The target is an SMI1 / KNR4 family (SUKH-1) protein from Chishuiella changwenlii.

Target sequence: MNILQDLEEEFGFVYPEIYKQLYHHKMLDWGETSLNWIGKTFPKLQENPPFLLYSYDFELINPKDILESIKELKTDAENGEIKLDYKYIPFGKTAGGDLYVFQIDLEINNDIPIVFLPHDEDSAEILAKNLQDFTFRQLLESLTEIDEYSTFYNQDEKQLKANLIAQLKTHESYLKPHWIGILKEIYSKDIFKYSYDLPNGSKEEGEGLLTFNELDSLLEKEIGFNNLNESYQFRP

Starting nanobody, numbered sequentially along the chain: QVQLVESGGGLVQAGGSLRLSCAASGGISRARVLGWYRQAPGKQRELVAAIKRSGKTNYADSVKGRFTLSRDNAKNTVYLQMNSLKPEDTAVYYCMVIKQGDYWGQGTQVTVSS

Predicted starting complex, target first:
């Protein structure tokens, strides 16, 4: 509670209410993210998954670590590596060091967009108009290509589905009611192979619980907004 | 909007090697597929090789065993290592990215002399 308030006061912004609720309900704590996290901490989280534990290429930044991440971004901006006009508050990362951020300066009608900042590219991408929409997007995107060697699938398919169901239970208070129904229906399917078109008649194959076409349709219908998936230059 | 810039093309003798690279401006980190197409004079653009976010690759039959597609883990840069080049590999090679739509580079010429 006090960590978020301290950040709000120091950097002059207000977190969205859903993020504060996640914090209050202990959903923003993946525990110690040391080198032995998989062996030591992860097993303790499996039955009551915190925020987006079972999602593709997402690692939560625990609130106690957010200040350091903000300072790194401010240093990059002061060194001319990131444009000074943007106000980013990190909350997640990829294994490769990319960031998921709130972009405070783009707030419209109490919606703070979620933006992806790649570590080695010049363009940021707007992923959702707010954290609630991002949560639904991230849950769906994780289902389009379930690698049999991924964290989800390193166990059998039964355990994968148990993990997804456990995550839905811990997340349902943060999702629209009809989204819960959509996710339950998707989770009820067996993992299936599908094909999708590449340019000039070529095809590629996927394997998951959701196709890319189904994902694109759901995102447009459920979280569509003017700036969805737009990219912009955030590095000089 | 994704801008793609290919490099590494040129003139090479049959049996030789080239390495193509694709640099992106506009965020390829979240691409579903990264790949290479080629277009020989008078022919349609054809798939050469593709790589997914998972690292899985797909190769045209004509290049299997000779071309290797790879991704630099430290950078979102895609490489096409082309070995044992043949005159029929002569083409403009295009980098391609699929996100919601498909995006293309301007191409780099590869010419294989006999």
């Amino acid at each position: 509670m006090n960590i978020l308030q301290d950040l709000e006061e120091e950097f002059g912004f207000v977190y969205p209410e859903i993020y504060k609720q996640l914090y209050h309900h202990k959903m923003l704590d993946w525990g110690e993210t040391s080198l032995n996290w998989i062996g030591k901490t992860f097993p303790k989280l499996q039955e009551n998954p915190p925020f987006l534990l079972y999602s593709y290429d997402f690692e939560l930044i625990n609130p106690k670590d957010i200040l350091e991440s903000i300072k790194e971004l401010k240093t990059d901006a002061e060194n001319g590596e990131i444009k000074l006009d943007y106000k980013y508050i990190p909350f997640g990362k990829t294994a490769g060091g990319d960031l998921y951020v709130f972009q405070i300066d783009l707030e419209i009608n109490n919606d703070i967009p979620i933006v992806f900042l790649p570590h080695d590219e010049d363009s940021a991408e707007i992923l959702a108009k707010n954290l609630q929409d991002f949560t639904f997007r991230q849950l769906l995107e994780s289902l389009t290509e379930i690698d049999e060697y991924s964290t989800f699938y390193n166990q059998d398919e039964k355990q994968l589905k148990a993990n997804l169901i456990a995550q839905l239970k811990t997340h349902e208070s943060y999702l629209k009611p009809h989204w819960i129904g959509i996710l339950k229906e998707i989770y009820s399917k067996d993992i299936f192979k599908y094909s999708y078109d590449l340019p000039n008649g070529s095809k590629e194959e996927g394997e998951g619980l959701l196709t890319f076409n189904e994902l694109d349709s759901l995102l447009e219908k459920e979280i569509g907004f003017n700036n969805l998936n737009e990219s912009y230059q955030f590095r000089p | 909007q994704v801008q793609l810039v290919e490099s590494g093309g040129g003139l090479v003798q049959a049996g030789g090697s080239l390495r193509l690279s694709c640099a992106a401006s506009g965020g390829i980190s979240r691409a579903r597929v990264l790949g290479w197409y080629r277009q020989a004079p008078g022919k349609q653009r054809e798939l050469v090789a593709a790589i997914k976010r998972s690292g899985k690759t797909n190769y045209a039959d004509s290049v299997k065993g000779r071309f290797t597609l790879s991704r630099d883990n430290a950078k979102n840069t895609v490489y096409l290592q082309m070995n044992s080049l043949k005159p029929e590999d002569t083409a403009v090679y295009y980098c391609m990215v699929i996100k919601q739509g498909d995006y293309w580079g301007q191409g780099t010429q590869v010419t294989v002399s006999s």

All structures and binding outcomes here are computed by a model, and none is measured.

## Mutant 1: CDR3

With M96N and Q100L in the nanobody, predicted binding is reduced. M96 lies against target P199, which the shorter, polar asparagine hardly reaches, and framework Y37 loses its hydrogen bond to that proline's backbone. The new leucine trades target N229 for D216, a charged partner ill suited to a hydrocarbon. Either mutation could be responsible, and the starting design remains the template.

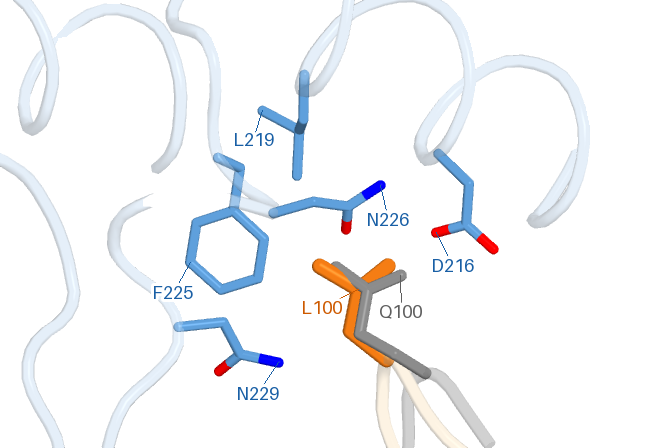
Q100L near target D216 and N229, with the old side chain gray, the new one orange and target residues blue. In every panel, a dashed line is a polar contact in that particular model; only those that persist from model to model count as bonds in the text.

## Mutant 2: CDR1 and CDR3

Together, I28K and I98L are predicted to boost binding. K28 keeps the backbone hydrogen bond to target E121 and brings positive charge toward an acidic loop, though it forms no salt bridge. L98 shifts from target L198 to Y196. Binder S25 gains backbone hydrogen bonds with target D122 and S123, and binder N76 gains a hydrogen bond to D120, while binder Q100 leaves N229. Better seating along the loop may explain the gain. Both mutations enter the template.

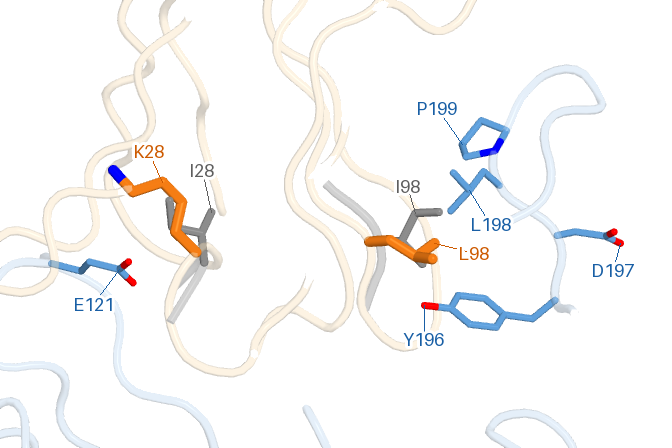
I98L and I28K with target E121, Y196 and L198.

## Mutant 3: CDR1 and CDR3

The mutant carrying K28I, R32Y and L98I is far inferior by the score, and the model cannot place it reliably. The reversions at 28 and 98 make this the starting design plus R32Y, which points to the tyrosine. R32 rests against target F212 and forms a salt bridge with D216, and a neutral ring cannot supply that charge pairing. The template is unchanged.

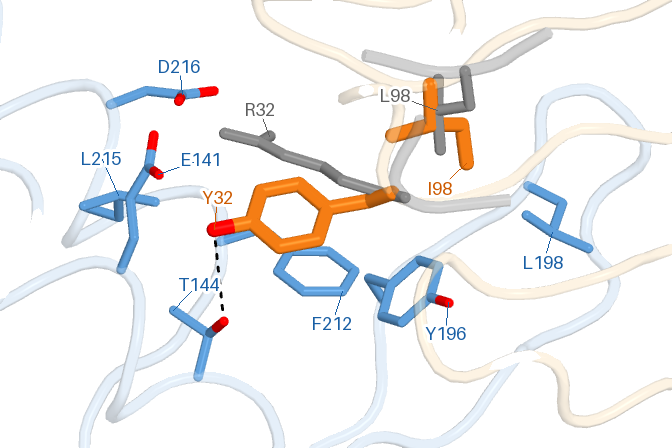
R32Y and L98I with target Y196, L198, F212 and D216.

## Mutant 4: all three CDRs

V33T, S54G and M96I are predicted to diminish binding sharply, leaving no dependable pose. In the template, V33 meets target Y196 and L198, M96 meets P199, and S54 only grazes the target. A hydroxyl at 33 and a shorter, branched residue at 96 may both disturb this hydrophobic patch. None is kept.

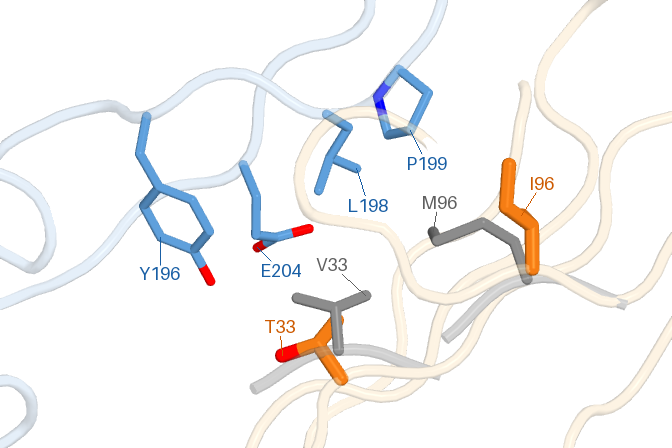
V33T and M96I laid onto the template's pose, beside target Y196, L198 and P199.

## Mutant 5: CDR1 and CDR3

With S29P and L98Y, the nanobody is predicted to bind more weakly. Proline touches target F116 and P118 but, lacking a hydroxyl and an amide hydrogen, gives up serine's hydrogen bonds to E121. Binder S25 and G27 also lose their backbone bonds to that loop. Y98 reaches both target Y196 and L198, apparently without making up the loss. The template stays.

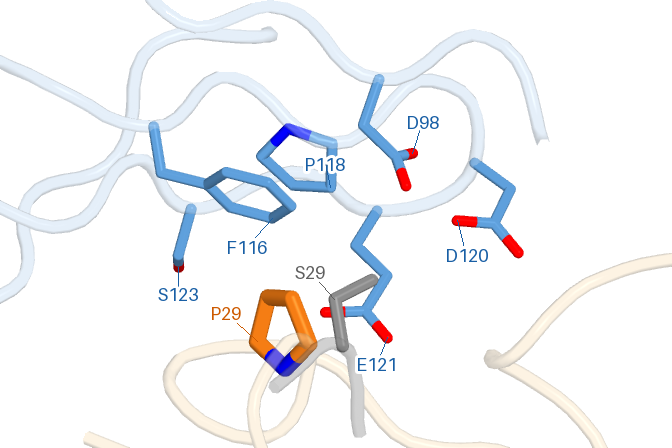
S29P with target F116, P118 and E121.

## Mutant 6: CDR1 and CDR2

Predicted binding is greatly reduced by G26S, G27R and N58S, and the pose shifts. S26 remains marginal, and R27 makes only the backbone bond to target E121 that glycine already provides. S58 is too short to keep asparagine's hydrogen bond to target E204. Bonds to target H119, D120 and S123 also go, perhaps because replacing flexible glycines reshapes CDR1. The mutant is dropped.

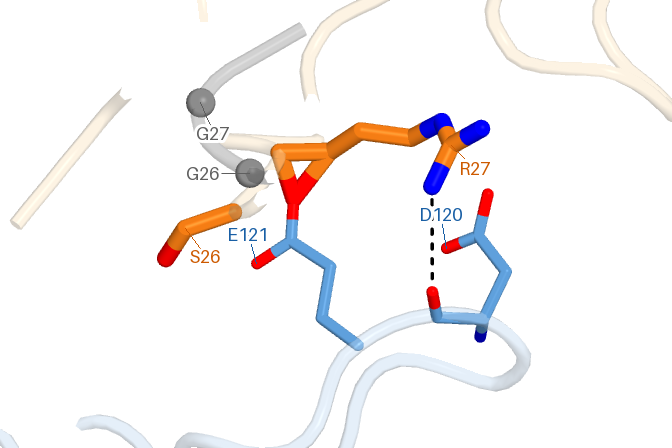
G27R and G26S near target D120 and E121, with the old binder laid onto the new pose.

## Mutant 7: CDR1 and CDR2

R30F, V33D and N58D give a mutant that is far inferior by the score, with no trustworthy placement. Phenylalanine cannot reproduce R30's salt bridge to target E141 or its hydrogen bond to target Y100. In the template's pose, D33 would put charge against target Y196 and L198, and D58 would face the like-charged E204. Both aspartates look costly, though neither is tested alone. The template is retained.

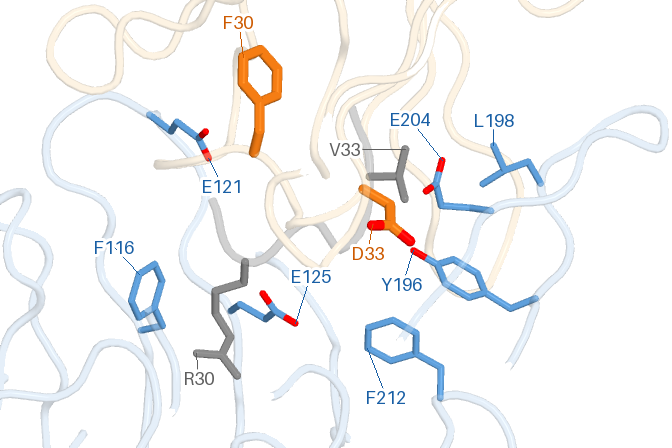
R30F and V33D laid onto the template's pose, with target F116, E125, Y196 and L198.

## Mutant 8: CDR1 and CDR2

The pair V33I and S54P is predicted to bind much more weakly. The larger I33 keeps target Y196 but exchanges L198 for E204, while P54 only brushes target Y56. Binder Y37, R45 and R53 gain contacts, yet Y37 and S25 lose their hydrogen bonds to the target backbone. The site at 33 may have little spare room, or proline may distort CDR2. Neither mutation is adopted.

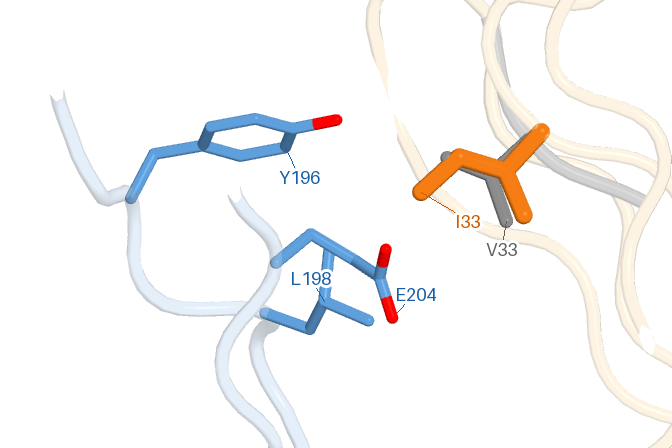
V33I with target Y196, L198 and E204.

## Mutant 9: CDR1 and CDR2

Combining G27Q, S29P and R53Q is predicted to diminish binding. Q27 preserves the backbone bond to target E121, and Q53 stays against target Y56, although it removes a positive charge near acidic residues. P29 again forfeits the hydrogen bonds to E121, and binder S25 and N76 lose bonds to the same loop. A new salt bridge from binder K52 to target E204 seems insufficient compensation. The template stands.

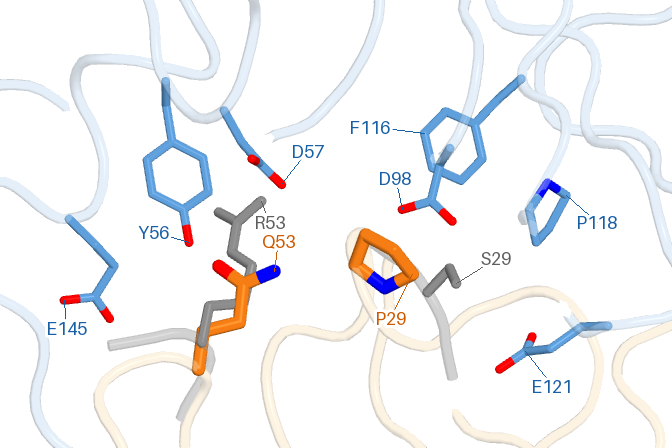
S29P and R53Q with target Y56, F116 and E121.

## Mutant 10: CDR1 and CDR2

With G26R, K52T and R53D, predicted binding is greatly reduced and the docking becomes uncertain. The template's K52 forms a salt bridge with target E145, lies along E204 and hydrogen-bonds to the E205 backbone. Threonine lacks that reach and charge, and D53 adds negative charge near the same acidic surface. Electrostatic mismatch is plausible, though R26 may contribute. All are discarded.

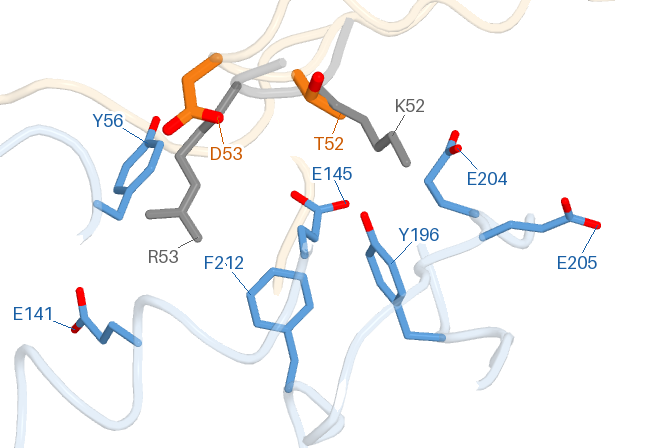
R53D and K52T laid onto the template's pose, with target Y56, E145, E204 and E205.

## Mutant 11: CDR1 and CDR2

S29G, V33T and S54T are together far inferior by the score. G29 leaves target F116 and E121 for a backbone bond to E125. T33 hydrogen-bonds to target Y196 in place of valine's nonpolar contacts with Y196 and L198, while T54 reaches target D147. Binder S25 and L47 lose contacts too. The new interactions appear to be poor substitutes for the hydrophobic ones, and the template stays.

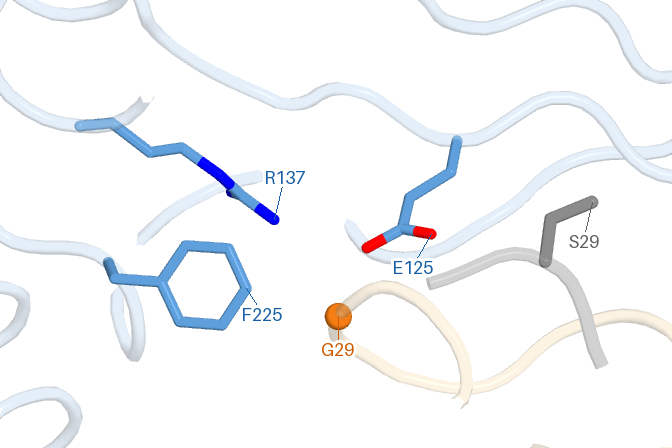
S29G near target E125 and R137, with the old binder laid onto the new pose.

## Mutant 12: CDR1 and CDR3

With S29R, R30Y and D102A, predicted binding is improved. R29 gives up target E121 but reaches much further, forming a salt bridge with D57 and a hydrogen bond with Y56 while lying against the target's Y100, F116 and L127. Y30 sits among target Y56, L127, R137 and E141 and hydrogen-bonds to Q138. It sacrifices the salt bridge to E141 but removes a positive charge from beside R137.

Binder K28 now pairs with target D98 and touches F116, and G26 bonds to E121 as S25 and G27 lose their backbone bonds. A102 largely withdraws from target P199. The refitted CDR1 probably drives the gain, although no mutation is isolated. This mutant becomes the template.

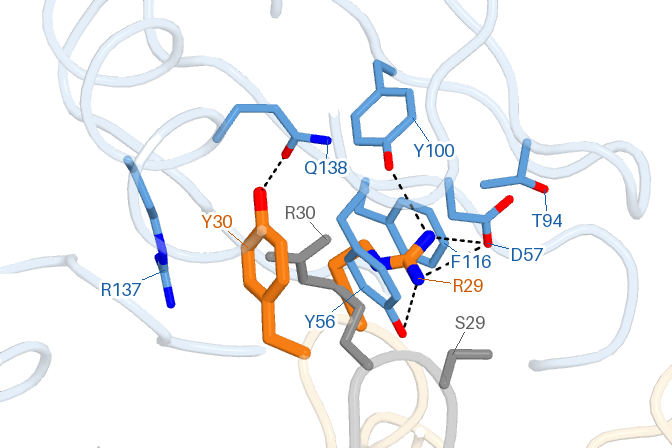
R30Y and S29R with target Y56, D57, Y100, F116, R137 and Q138.

## Mutant 13: CDR1 and CDR2

The nanobody with K28T, R32Y and K52S is predicted to bind more weakly. T28 loses the salt bridges to target D98 and D120, and S52 loses those to E145 and E204. Y32 is accommodated here, keeping target F212 and hydrogen-bonding to D216 in place of the salt bridge. Binder S54 gains hydrogen bonds to E145, but these seem not to offset the lost charge pairs. The template is kept.

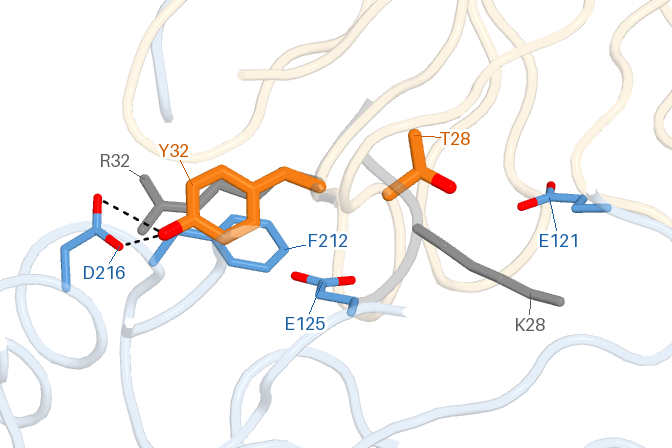
K28T and R32Y with target E121, E125, F212 and D216, the old binder laid onto the new pose.

## Mutant 14: CDR1 and CDR3

Predicted binding is reduced with G26W, G27L and L98N. The bulky CDR1 residues only skim target E121, and the backbone bond from position 26 disappears. Binder K28 loses target D98, D120 and F116, suggesting that the glycines help position it. Meanwhile the polar N98 moves from target Y196 to L198. None is carried forward.

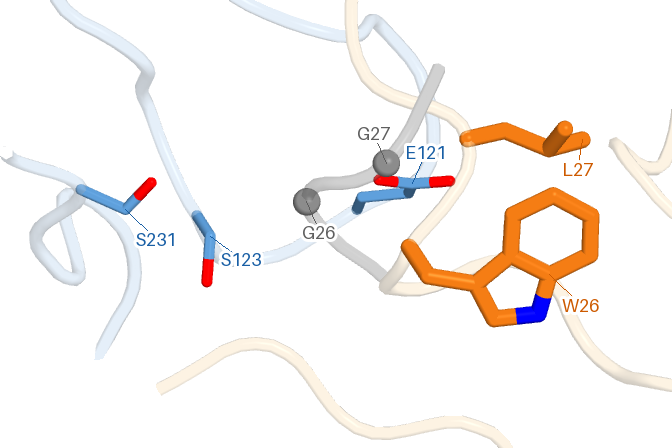
G26W and G27L near target E121 and S123.

## Mutant 15: CDR1 and CDR2

G26L, R32Y and R53I are predicted to diminish binding severely, and no reliable complex emerges. The template's R32 and R53 form salt bridges with target D216 and E141, respectively, and both replacements are neutral. Leucine may also disturb the bond from the G26 backbone to target E121. Since Y32 docks in mutant 13, the combination probably matters. The template is unchanged.

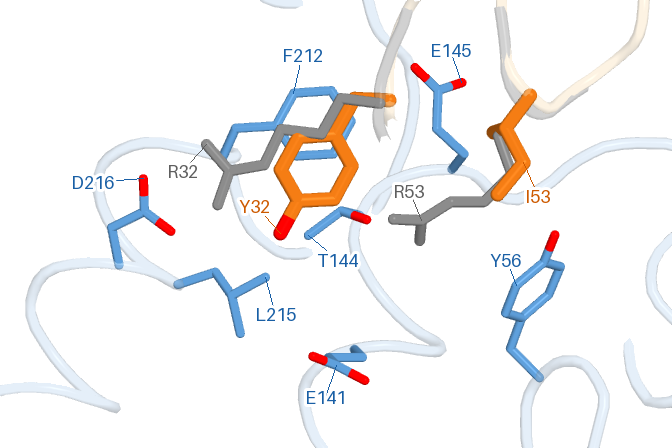
R32Y and R53I with target Y56, E141, F212 and D216.

## Mutant 16: CDR1

Restoring the original CDR1 through K28I, R29S and Y30R is inferior by the score. I28 loses the salt bridges to target D98 and D120, and S29 returns to E121, abandoning D57 and Y56. R30 pairs with target E125 and E141 but again sits near the positive R137. Because binder L98 and A102 remain, the comparison supports K28, R29 and Y30 as a group, and they are retained.

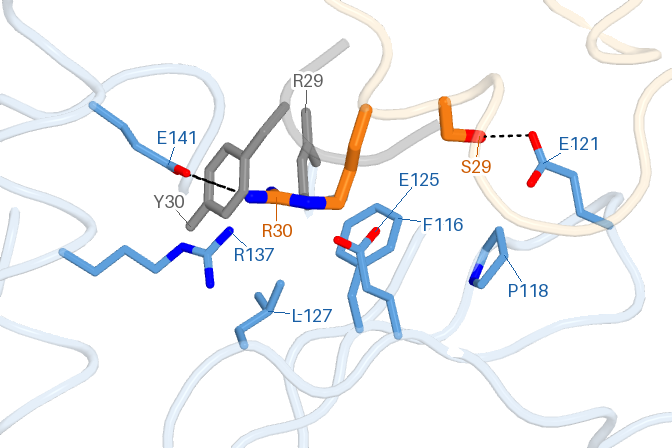
Y30R and R29S with target F116, E121, E125, R137 and E141.

## The final design

The best design is mutant 12, carrying I28K, S29R, R30Y, I98L and D102A. It has a confidently modelled interface and is predicted to bind much more tightly than the start.

Final sequence: QVQLVESGGGLVQAGGSLRLSCAASGGKRYARVLGWYRQAPGKQRELVAAIKRSGKTNYADSVKGRFTLSRDNAKNTVYLQMNSLKPEDTAVYYCMVLKQGAYWGQGTQVTVSS

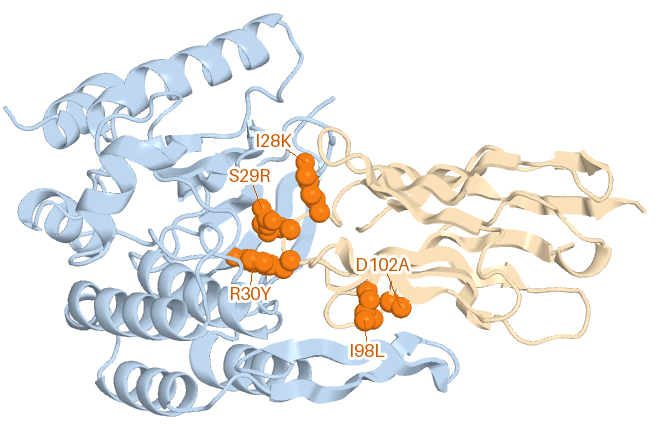
The final complex, with the target pale blue, the binder pale orange and side chains that differ from the start as orange spheres.

## What this target wants

The predictions favor long, positive binder side chains facing the target's acids: K28 at D98 and D120, R29 at D57, R32 at D216, K52 at E145 and E204, R53 at E141, and K99 at E125. Beside target R137, they favor a neutral tyrosine at binder position 30, able to hydrogen-bond to Q138.

The target's Y196, L198 and P199 form a patch that suits nonpolar partners, supplied by binder V33, M96 and L98 with framework Y37 and W104. Binder N58 adds a hydrogen bond to target E204.

The predictions argue against replacing the binder's glycines at 26 and 27 or its valine at 33, placing proline at 29, putting polar residues on the hydrophobic patch, and neutralizing or reversing the charges that meet the acids. Every mutant combines mutations, so these preferences are inferences from groups.